# Edits to a minibinder against a Lachnospiraceae glycosyltransferase 2-like protein

The target is a glycosyltransferase 2-like domain-containing protein from Lachnospiraceae.

Target sequence: MGIQSCMDNSKSNVKLSVCLLTFNHEKYIRQCMDSFFKQEVDFDMEILVGDDCSTDKTVEILESEYGESINLYKRESNVGLCANMYDLFMKARGEYVFLFSGDDYLYGDDVWKRQVDFLENNNDYFSVSARKLHYNQVKQIFIGGG

Starting binder sequence: QHPPFIILWIRKGLTEKRIRRLARNVGEQVAEKFGLSPEEEAEAERLMAKRLMEVKAELERERRQ

Structure prediction before any mutation:
Amino acid sequence: MGIQSCMDNSKSNVKLSVCLLTFNHEKYIRQCMDSFFKQEVDFDMEILVGDDCSTDKTVEILESEYGESINLYKRESNVGLCANMYDLFMKARGEYVFLFSGDDYLYGDDVWKRQVDFLENNNDYFSVSARKLHYNQVKQIFIGGG
Amino acid sequence: QHPPFIILWIRKGLTEKRIRRLARNVGEQVAEKFGLSPEEEAEAERLMAKRLMEVKAELERERRQ
């Protein structure tokens, strides 16, 4: 189990869709992506990347170093954060959707597993956000139950 | 300061009420990260809610098929 290619025809069995927004993130994108591959999960997942027409090396890095592990959608022009984000939502097939930006990174190896486990064990919640991963597990932002 | 832009949610079983709460939270976090005005934040929230309602309808159609 783990990250699946975006070309996998078993999309309906995907537990987690990671929706990553990128724009001119050449200085950050390796740290971002490397932090994704540190995550230890016991479910199938996919990584969808929406690039908002970067003019630096962001796309080159994504394609050459990570292309086998992601589904990259390159915008023909800069369409802005909201449009880029909503396009990814249409393509996501996971039971859970995780939204992230390419200028950030995950700390630790269990962020995705802990958040998915939380929602699966707490049926009256439907979303979770983290603010300080190394000080808080999932403590502040609960929508629906809290 | 810019808190992490991290949101995870379950895609199935979203009700209209949950969608509006999720859209508000997303709008607030996007506004904080990118410094949006209250008007821009409200518009992002409305668009997110609209989009999530469309996804909900699409999933319901797939189930009925």

All structures and outcomes here are computed predictions, with no experimental confirmation.

## W to F at position 9, R to Y at position 18

In the binder's strand, W9 packs against the target's F89, V97 and S127 and pairs its backbone with V97. R18, in the first helix, rests on the target's F126. The complex with both edits is predicted to be looser than with the starting design, which remains the baseline.

Y18 still meets F126, but F9 keeps only its packing on V97. A less secure strand may explain the loss, though either edit could be responsible.

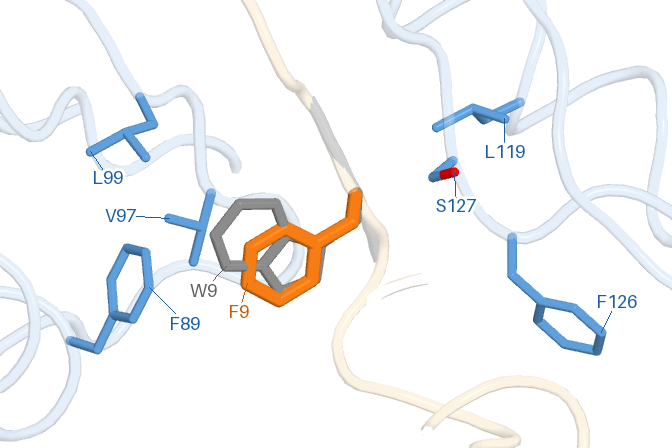
W to F at position 9 near the target's F89, V97 and S127, with the old side chain gray, the new one orange and target residues blue. The close-ups each come from a single predicted structure, whose polar contacts are dashed; the text follows the consensus of the predictions, so the two can differ.

## E to L at position 58

E58, in the binder's second helix, has no steady contact with the target. Replacing it with leucine is predicted to hurt binding, so the baseline stays.

L58 makes no steady contact either. Elsewhere, the binder's R21 gains the target's G146 and its P4 leaves the target's R131, but these changes offer no clear explanation.

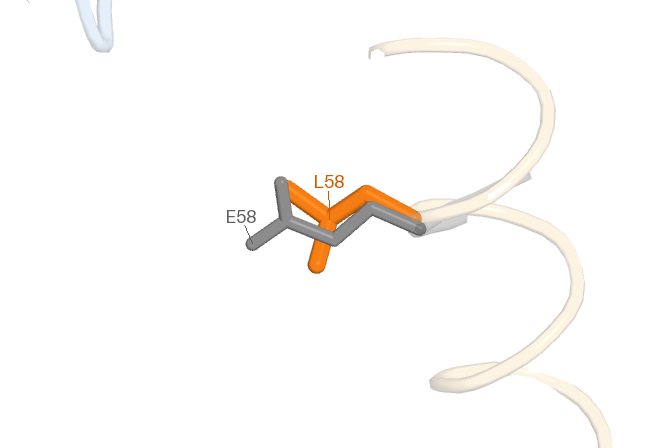
E to L at position 58, with the old binder laid onto the new pose and no target residue close enough to draw.

## R to F at position 51

R51, in the second helix, packs against the target's Y86 and M90. Once phenylalanine is in its place, predicted affinity is higher, and this mutant becomes the baseline.

F51 keeps those neighbors and adds the target's F89, while the binder's K50 settles against Y86. This patch is made of aromatic rings and a methionine, so a nonpolar ring probably suits it better than a flexible, charged side chain.

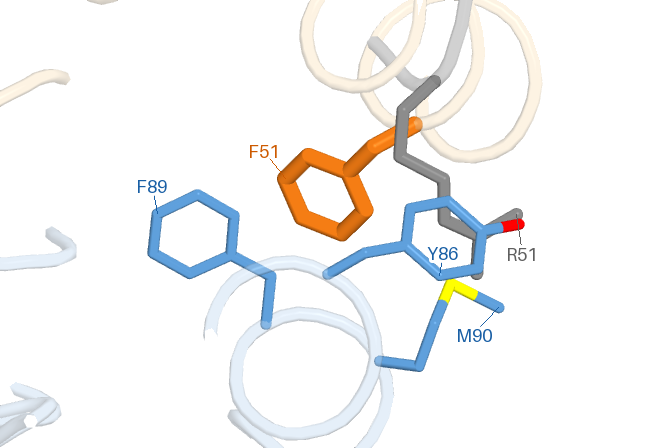
R to F at position 51, with the target's Y86, F89 and M90.

## I to Y at position 10, L to N at position 47

I10, in the strand, packs on the target's F126 and shares a backbone hydrogen bond with it. L47, in the second helix, lies against the target's C82. The mutant complex is likely looser than the baseline, and neither edit is kept.

The binder shifts. Y10 retains the backbone bond but packs on the target's E95 and Y96, N47 only grazes C82, and the binder's F34 leaves the target's L81. Losing a nonpolar contact at position 47 is a plausible cost, but the tyrosine may contribute too.

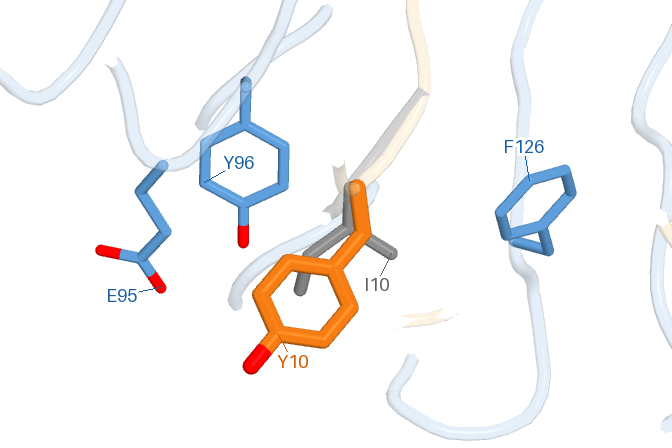
I to Y at position 10, with the target's E95, Y96 and F126.

## K to R at position 12, L to D at position 36

Both positions lie in loops. K12 has no steady target contact, and L36 just brushes the target's L81. Together the edits leave predicted binding about the same, and the baseline is retained.

R12 skims the target's E95, while D36 has no steady partner. As the pose moves, the binder's H2 and R11 gain hydrogen bonds to the target's D103 and R93 respectively, and its F51 slips off the target's F89 and M90. Gains and losses may offset each other.

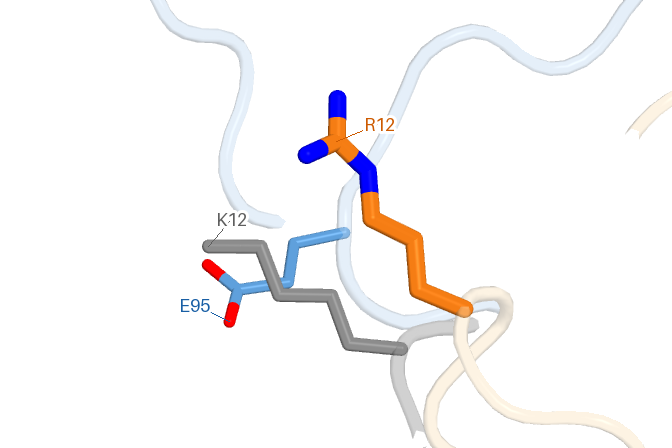
K to R at position 12, with the target's E95.

## L to V at position 36, L to N at position 47

The loop residue L36 lightly touches the target's L81, and the helical L47 packs on the target's C82. With both edits in the sequence, computed affinity is far lower, so the baseline stands.

V36 makes no steady contact, and N47 only skims the target's C82 and Y86. Both mutants carrying N47 have lost ground, which suggests that a polar amide is a poor substitute for leucine here, although neither tests it alone.

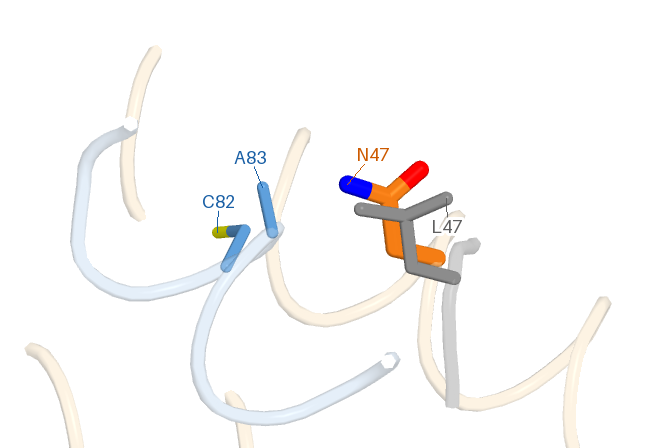
L to N at position 47, with the target's C82 and A83.

## P to H at position 3, W to F at position 9

P3, in the N-terminal loop, has no steady target contact. In the current baseline, the strand's W9 packs only on the target's V97. The mutant complex is predicted to be far tighter, and both edits enter the baseline.

H3 packs on the target's K132. F9 meets the target's F89, V97 and S127 and pairs its backbone with V97, while the binder's R11 gains a hydrogen bond to the backbone of the target's R93. The strand appears better seated. Yet F9 also appeared in the losing first mutant, so the gain may depend on H3, on the inherited F51, or on keeping R18.

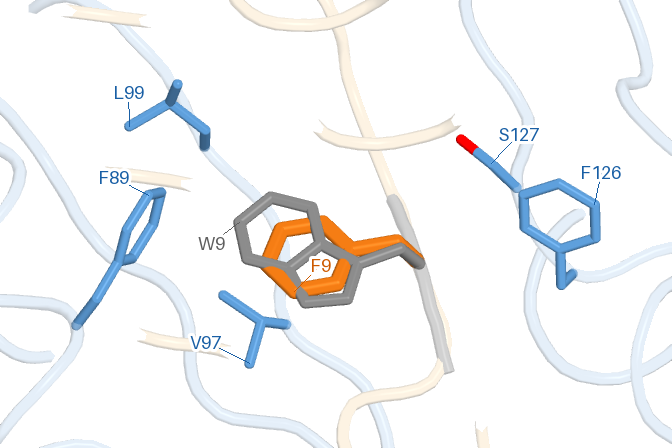
W to F at position 9, with the target's F89, V97, L99, F126 and S127.

## F to W at position 34, E to F at position 54

F34, in the first helix, packs against the target's L21, L81 and S101. E54, in the second, hydrogen-bonds to the target's Y86 and packs on M90. This pair of edits is expected to weaken binding and is not carried forward.

W34 has the same neighbors as before, so its extra bulk finds no new partner. F54 retains M90 but cannot hydrogen-bond to Y86. The missing bond or a poorer fit of the larger ring at position 34 could account for the decline.

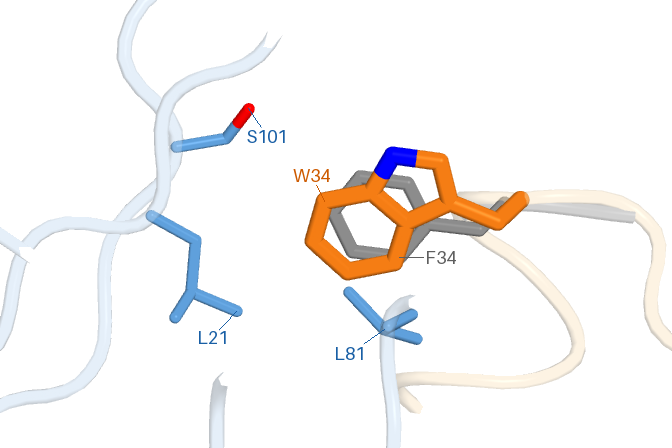
F to W at position 34, with the target's L21, L81 and S101.

## Q to R at position 29

Q29, in the first helix, makes glancing contact with the target's S129 and A130. With arginine there, predicted affinity is essentially unchanged, and the baseline keeps glutamine.

R29 packs on S129 but brings its positive charge close to the target's R131. Repulsion may cancel whatever the closer packing provides.

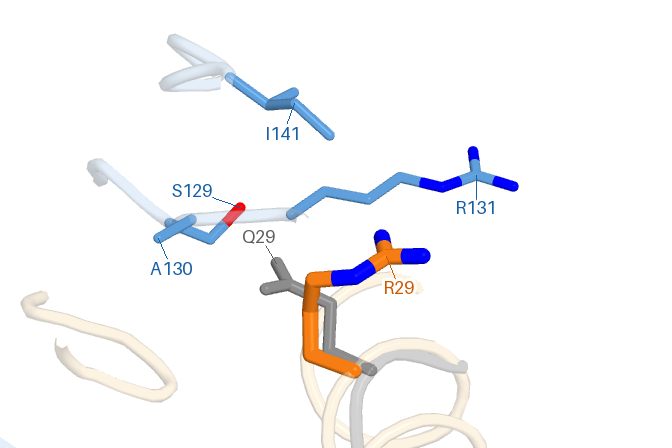
Q to R at position 29, with the target's S129, A130, R131 and I141.

## F to Y at position 34, E to L at position 54

The first helix's F34 sits against the target's L21, L81 and S101, while the second helix's E54 contacts the target's M90 and hydrogen-bonds to Y86. The modelled complex is far looser with these edits, and both are dropped.

Y34 has no steady target contact, perhaps because its hydroxyl is hard to accommodate beside the leucines. L54 packs on Y86 without a hydrogen bond, and the binder's L47 loses Y86. Both mutants that change these positions together fare worse, so their effects remain entangled.

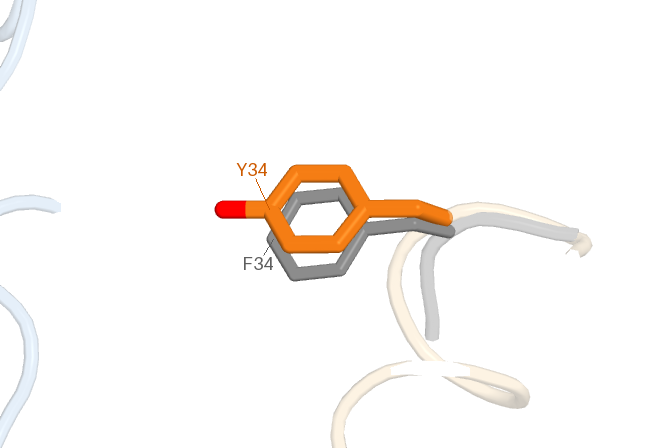
F to Y at position 34, with the old binder laid onto the new pose and no target residue close enough to draw.

## I to Y at position 7, F to E at position 9

In the strand, I7 packs and pairs its backbone with the target's L99. F9 does likewise with the target's V97 and also meets F89 and S127. The edits are predicted to hurt binding severely, leaving the baseline in place.

The pose shifts and both positions lose their backbone pairing. Y7 lies against the target's Y96 and L119, and E9 ends up near the like charge of the target's E95. A carboxylate is probably ill suited to the largely nonpolar site that held F9, though the bulkier Y7 may also displace the strand.

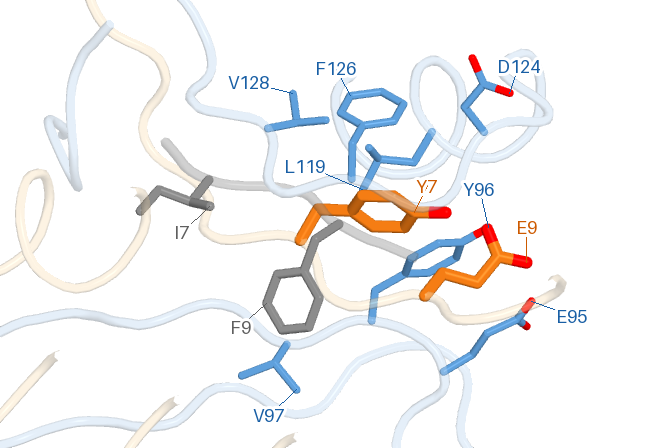
I to Y at position 7 and F to E at position 9, with the old binder laid onto the new pose and target residues including E95, Y96, V97 and L119.

## I to M at position 6, L to K at position 8

The strand's I6 packs on the target's F98, F100 and A130 and pairs with the A130 backbone. L8 packs on the target's Y96, F98 and L119 and pairs with V128. Once both edits are in, expected affinity is much lower, and the baseline holds.

The strand slides out of register. M6 takes over the pairing with V128, K8 pairs with the target's F126, and the binder's I7 and F9 lose their backbone bonds to the target's L99 and V97. The slip may spare the lysine from burial in a hydrophobic site, with methionine filling the vacancy.

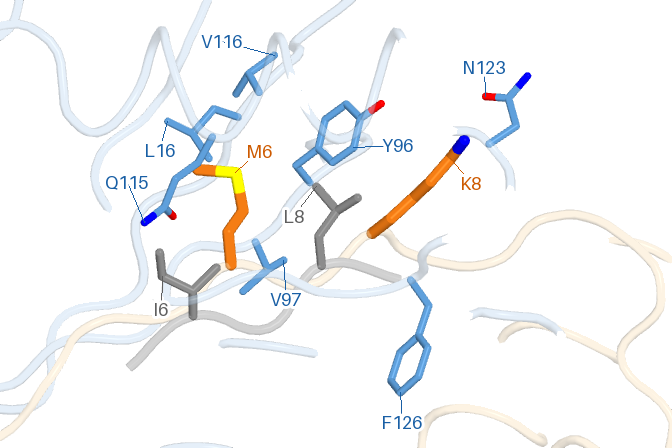
I to M at position 6 and L to K at position 8, with the old binder laid onto the new pose and target residues including L16, Y96, V116 and F126.

## F to P at position 9, R to S at position 18

The strand's F9 packs on the target's F89, V97 and S127 and pairs with the V97 backbone. R18, in the first helix, reaches the target's F126 and G146. This mutant likely forms a far looser complex and is set aside.

In the shifted pose, P9 meets the target's Y96, S18 has no steady contact, and the binder's I7 no longer pairs with the target's L99. Proline lacks a backbone NH and fits poorly in a paired strand, making it a likely cause, although the short serine also gives up packing.

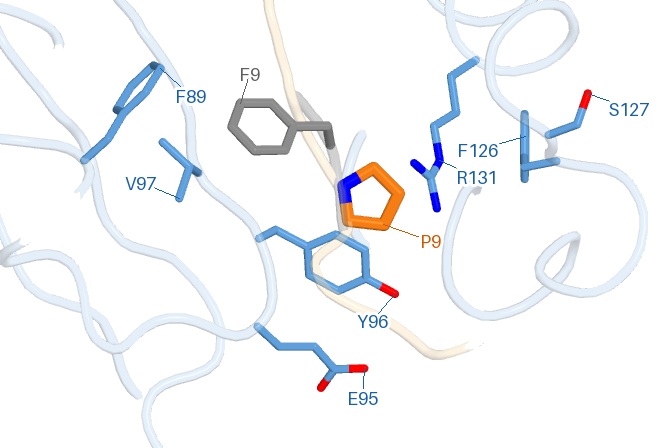
F to P at position 9, with target residues including F89, Y96, V97 and S127.

## I to W at position 6, I to K at position 10

Within the strand, I6 contacts the target's F98, F100 and A130, and I10 contacts the target's E95, Y96 and F126. Their backbones pair with A130 and F126 respectively. The edits are predicted to help binding, and both join the baseline.

W6 keeps the old contacts and extends to the target's V111, Q115, V128 and S129. K10 still packs on Y96 and F126, and both positions stay paired. The indole plausibly fills spare room, while lysine's long aliphatic stem may stand in for isoleucine. Neither edit can be credited alone.

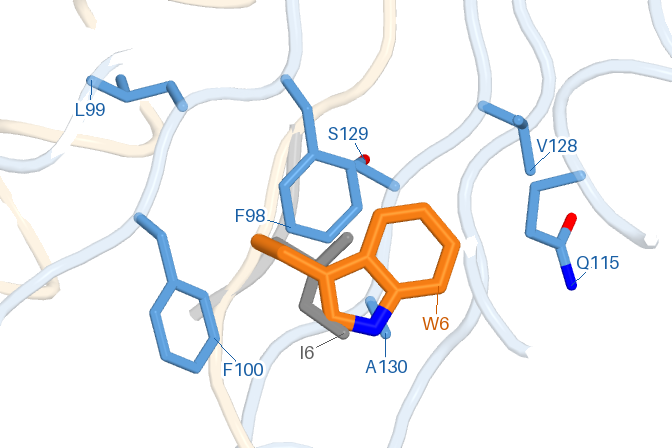
I to W at position 6, with target residues including F98, F100, Q115, V128 and A130.

## Q to H at position 1, P to Q at position 4

In the N-terminal loop, Q1 brushes the target's N136, and P4 packs on the target's F100, D104 and Y105. Computed affinity stays about level with these edits, so the baseline is unchanged.

H1 has no steady partner. Q4 gives up the proline's packing but hydrogen-bonds to the backbones of the target's Y105 and K132, apparently an even trade.

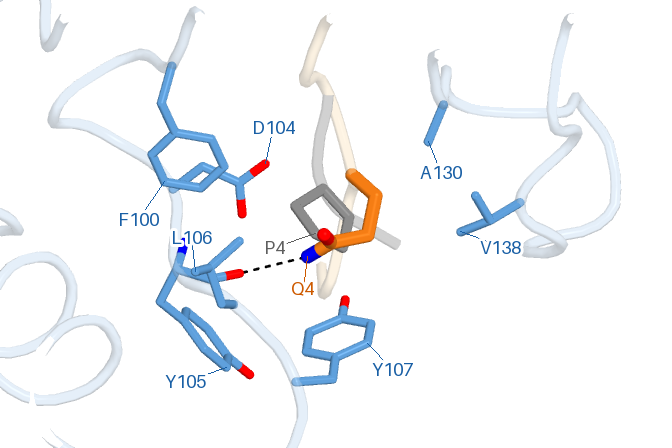
P to Q at position 4, with target residues including F100, D104 and Y105.

## L to F at position 14

L14, in the loop after the strand, packs on the target's F126. The complex bearing phenylalanine here is predicted to be far looser, so leucine stays.

F14 still meets F126, but the binder's I7 loses its packing on the target's L99, and its L8 loses a hydrogen bond to the target's S127. The larger ring may crowd this spot and disturb the strand, though the contacts do not fully explain so large a drop.

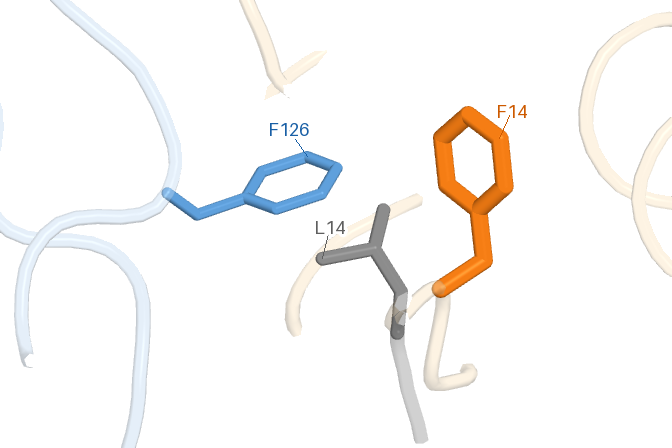
L to F at position 14, with the target's F126.

## K to R at position 33

K33, in the first helix, forms salt bridges with the target's D103 and D104. Arginine makes no clear difference to predicted binding, and the baseline retains lysine.

R33 bridges only to D103. Keeping a positive charge beside this acidic loop seems to matter more than its exact geometry.

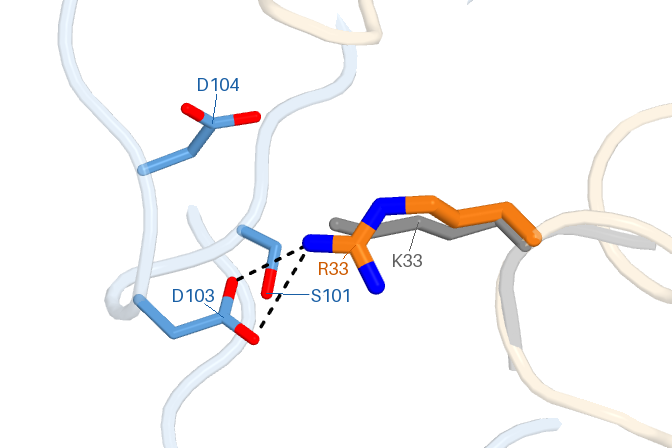
K to R at position 33, with the target's S101, D103 and D104.

## F to I at position 34, M to Y at position 48

F34, in the first helix, packs on the target's L81 and S101, and M48, in the second, on the target's F89. With both edits in place, modelled affinity is far lower, and neither is adopted.

I34 makes no steady contact, while Y48 lies against the target's C82 and M85 instead of F89. Isoleucine may lack the reach of the ring. Every mutant replacing F34 has fared worse, but each also carries another edit.

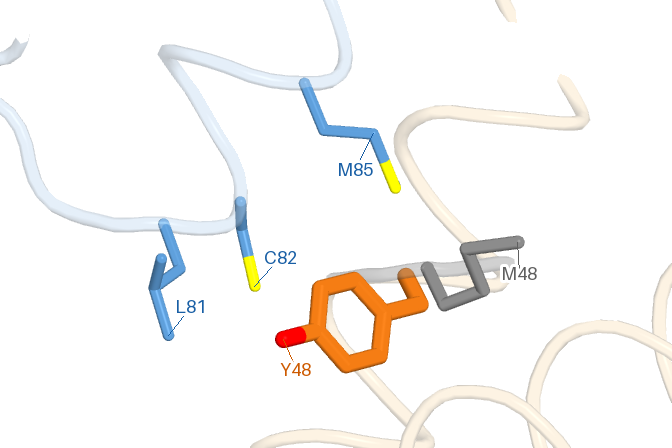
M to Y at position 48, with the old binder laid onto the new pose and the target's L81, C82 and M85.

## K to R at position 12

In this baseline, the loop residue K12 packs on the target's E95. The complex with arginine is likely no different in strength, and lysine is kept.

R12 only grazes E95. The exchange preserves the charge, and this contact is probably too peripheral for side-chain shape to matter much.

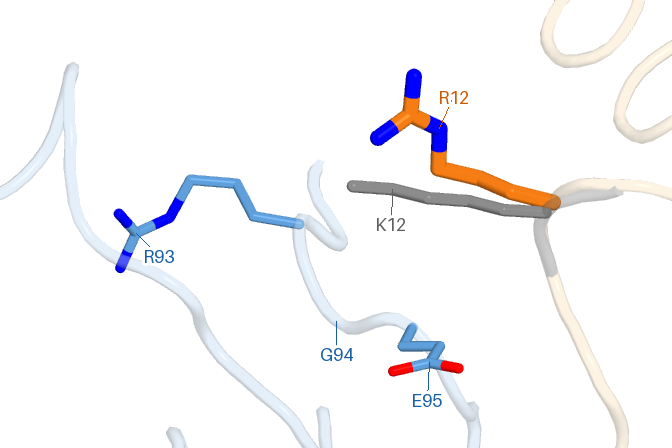
K to R at position 12, with the target's R93, G94 and E95.

## What the predictions favor

The best design carries P to H at position 3, I to W at position 6, W to F at position 9, I to K at position 10 and R to F at position 51. It is predicted to bind far better than the starting design, with a confidently modelled interface.

Final binder sequence: QHHPFWILFKRKGLTEKRIRRLARNVGEQVAEKFGLSPEEEAEAERLMAKFLMEVKAELERERRQ

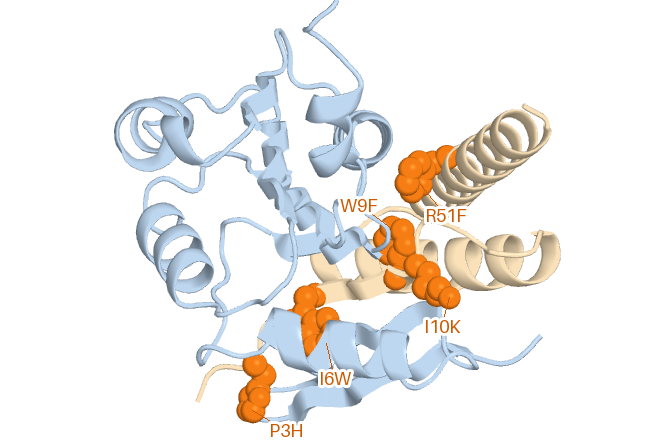
The whole final complex, with the target pale blue, the binder pale orange and side chains that differ from the start as orange spheres.

The predictions favor a binder strand, positions 6 to 10, that pairs with the target's V97 and L99 on one edge and F126, V128 and A130 on the other. Its preferred side chains are a large aromatic at position 6 against the target's F98 and F100, aliphatic residues at 7 and 8, and phenylalanine at 9 against the target's F89 and V97. Lysine is accommodated at position 10, and the binder's R11 follows with hydrogen bonds to the target's backbone.

In the helices, the clearest single gain is phenylalanine at position 51, against the target's Y86, F89 and M90. Paired edits suggest keeping the binder's F34 against the target's L81, its L47 against C82, its M48 against F89, and glutamate at position 54. Either lysine or arginine serves at position 33, beside the target's acidic loop, and at position 12.

The predictions disfavor mutants that put charge at positions 8 or 9, proline at 9 or asparagine at 47, though each came with another edit. Phenylalanine at position 14 and leucine at 58 are each unfavorable alone. Added bulk is most promising where it reaches more nonpolar target surface while leaving the strand in register.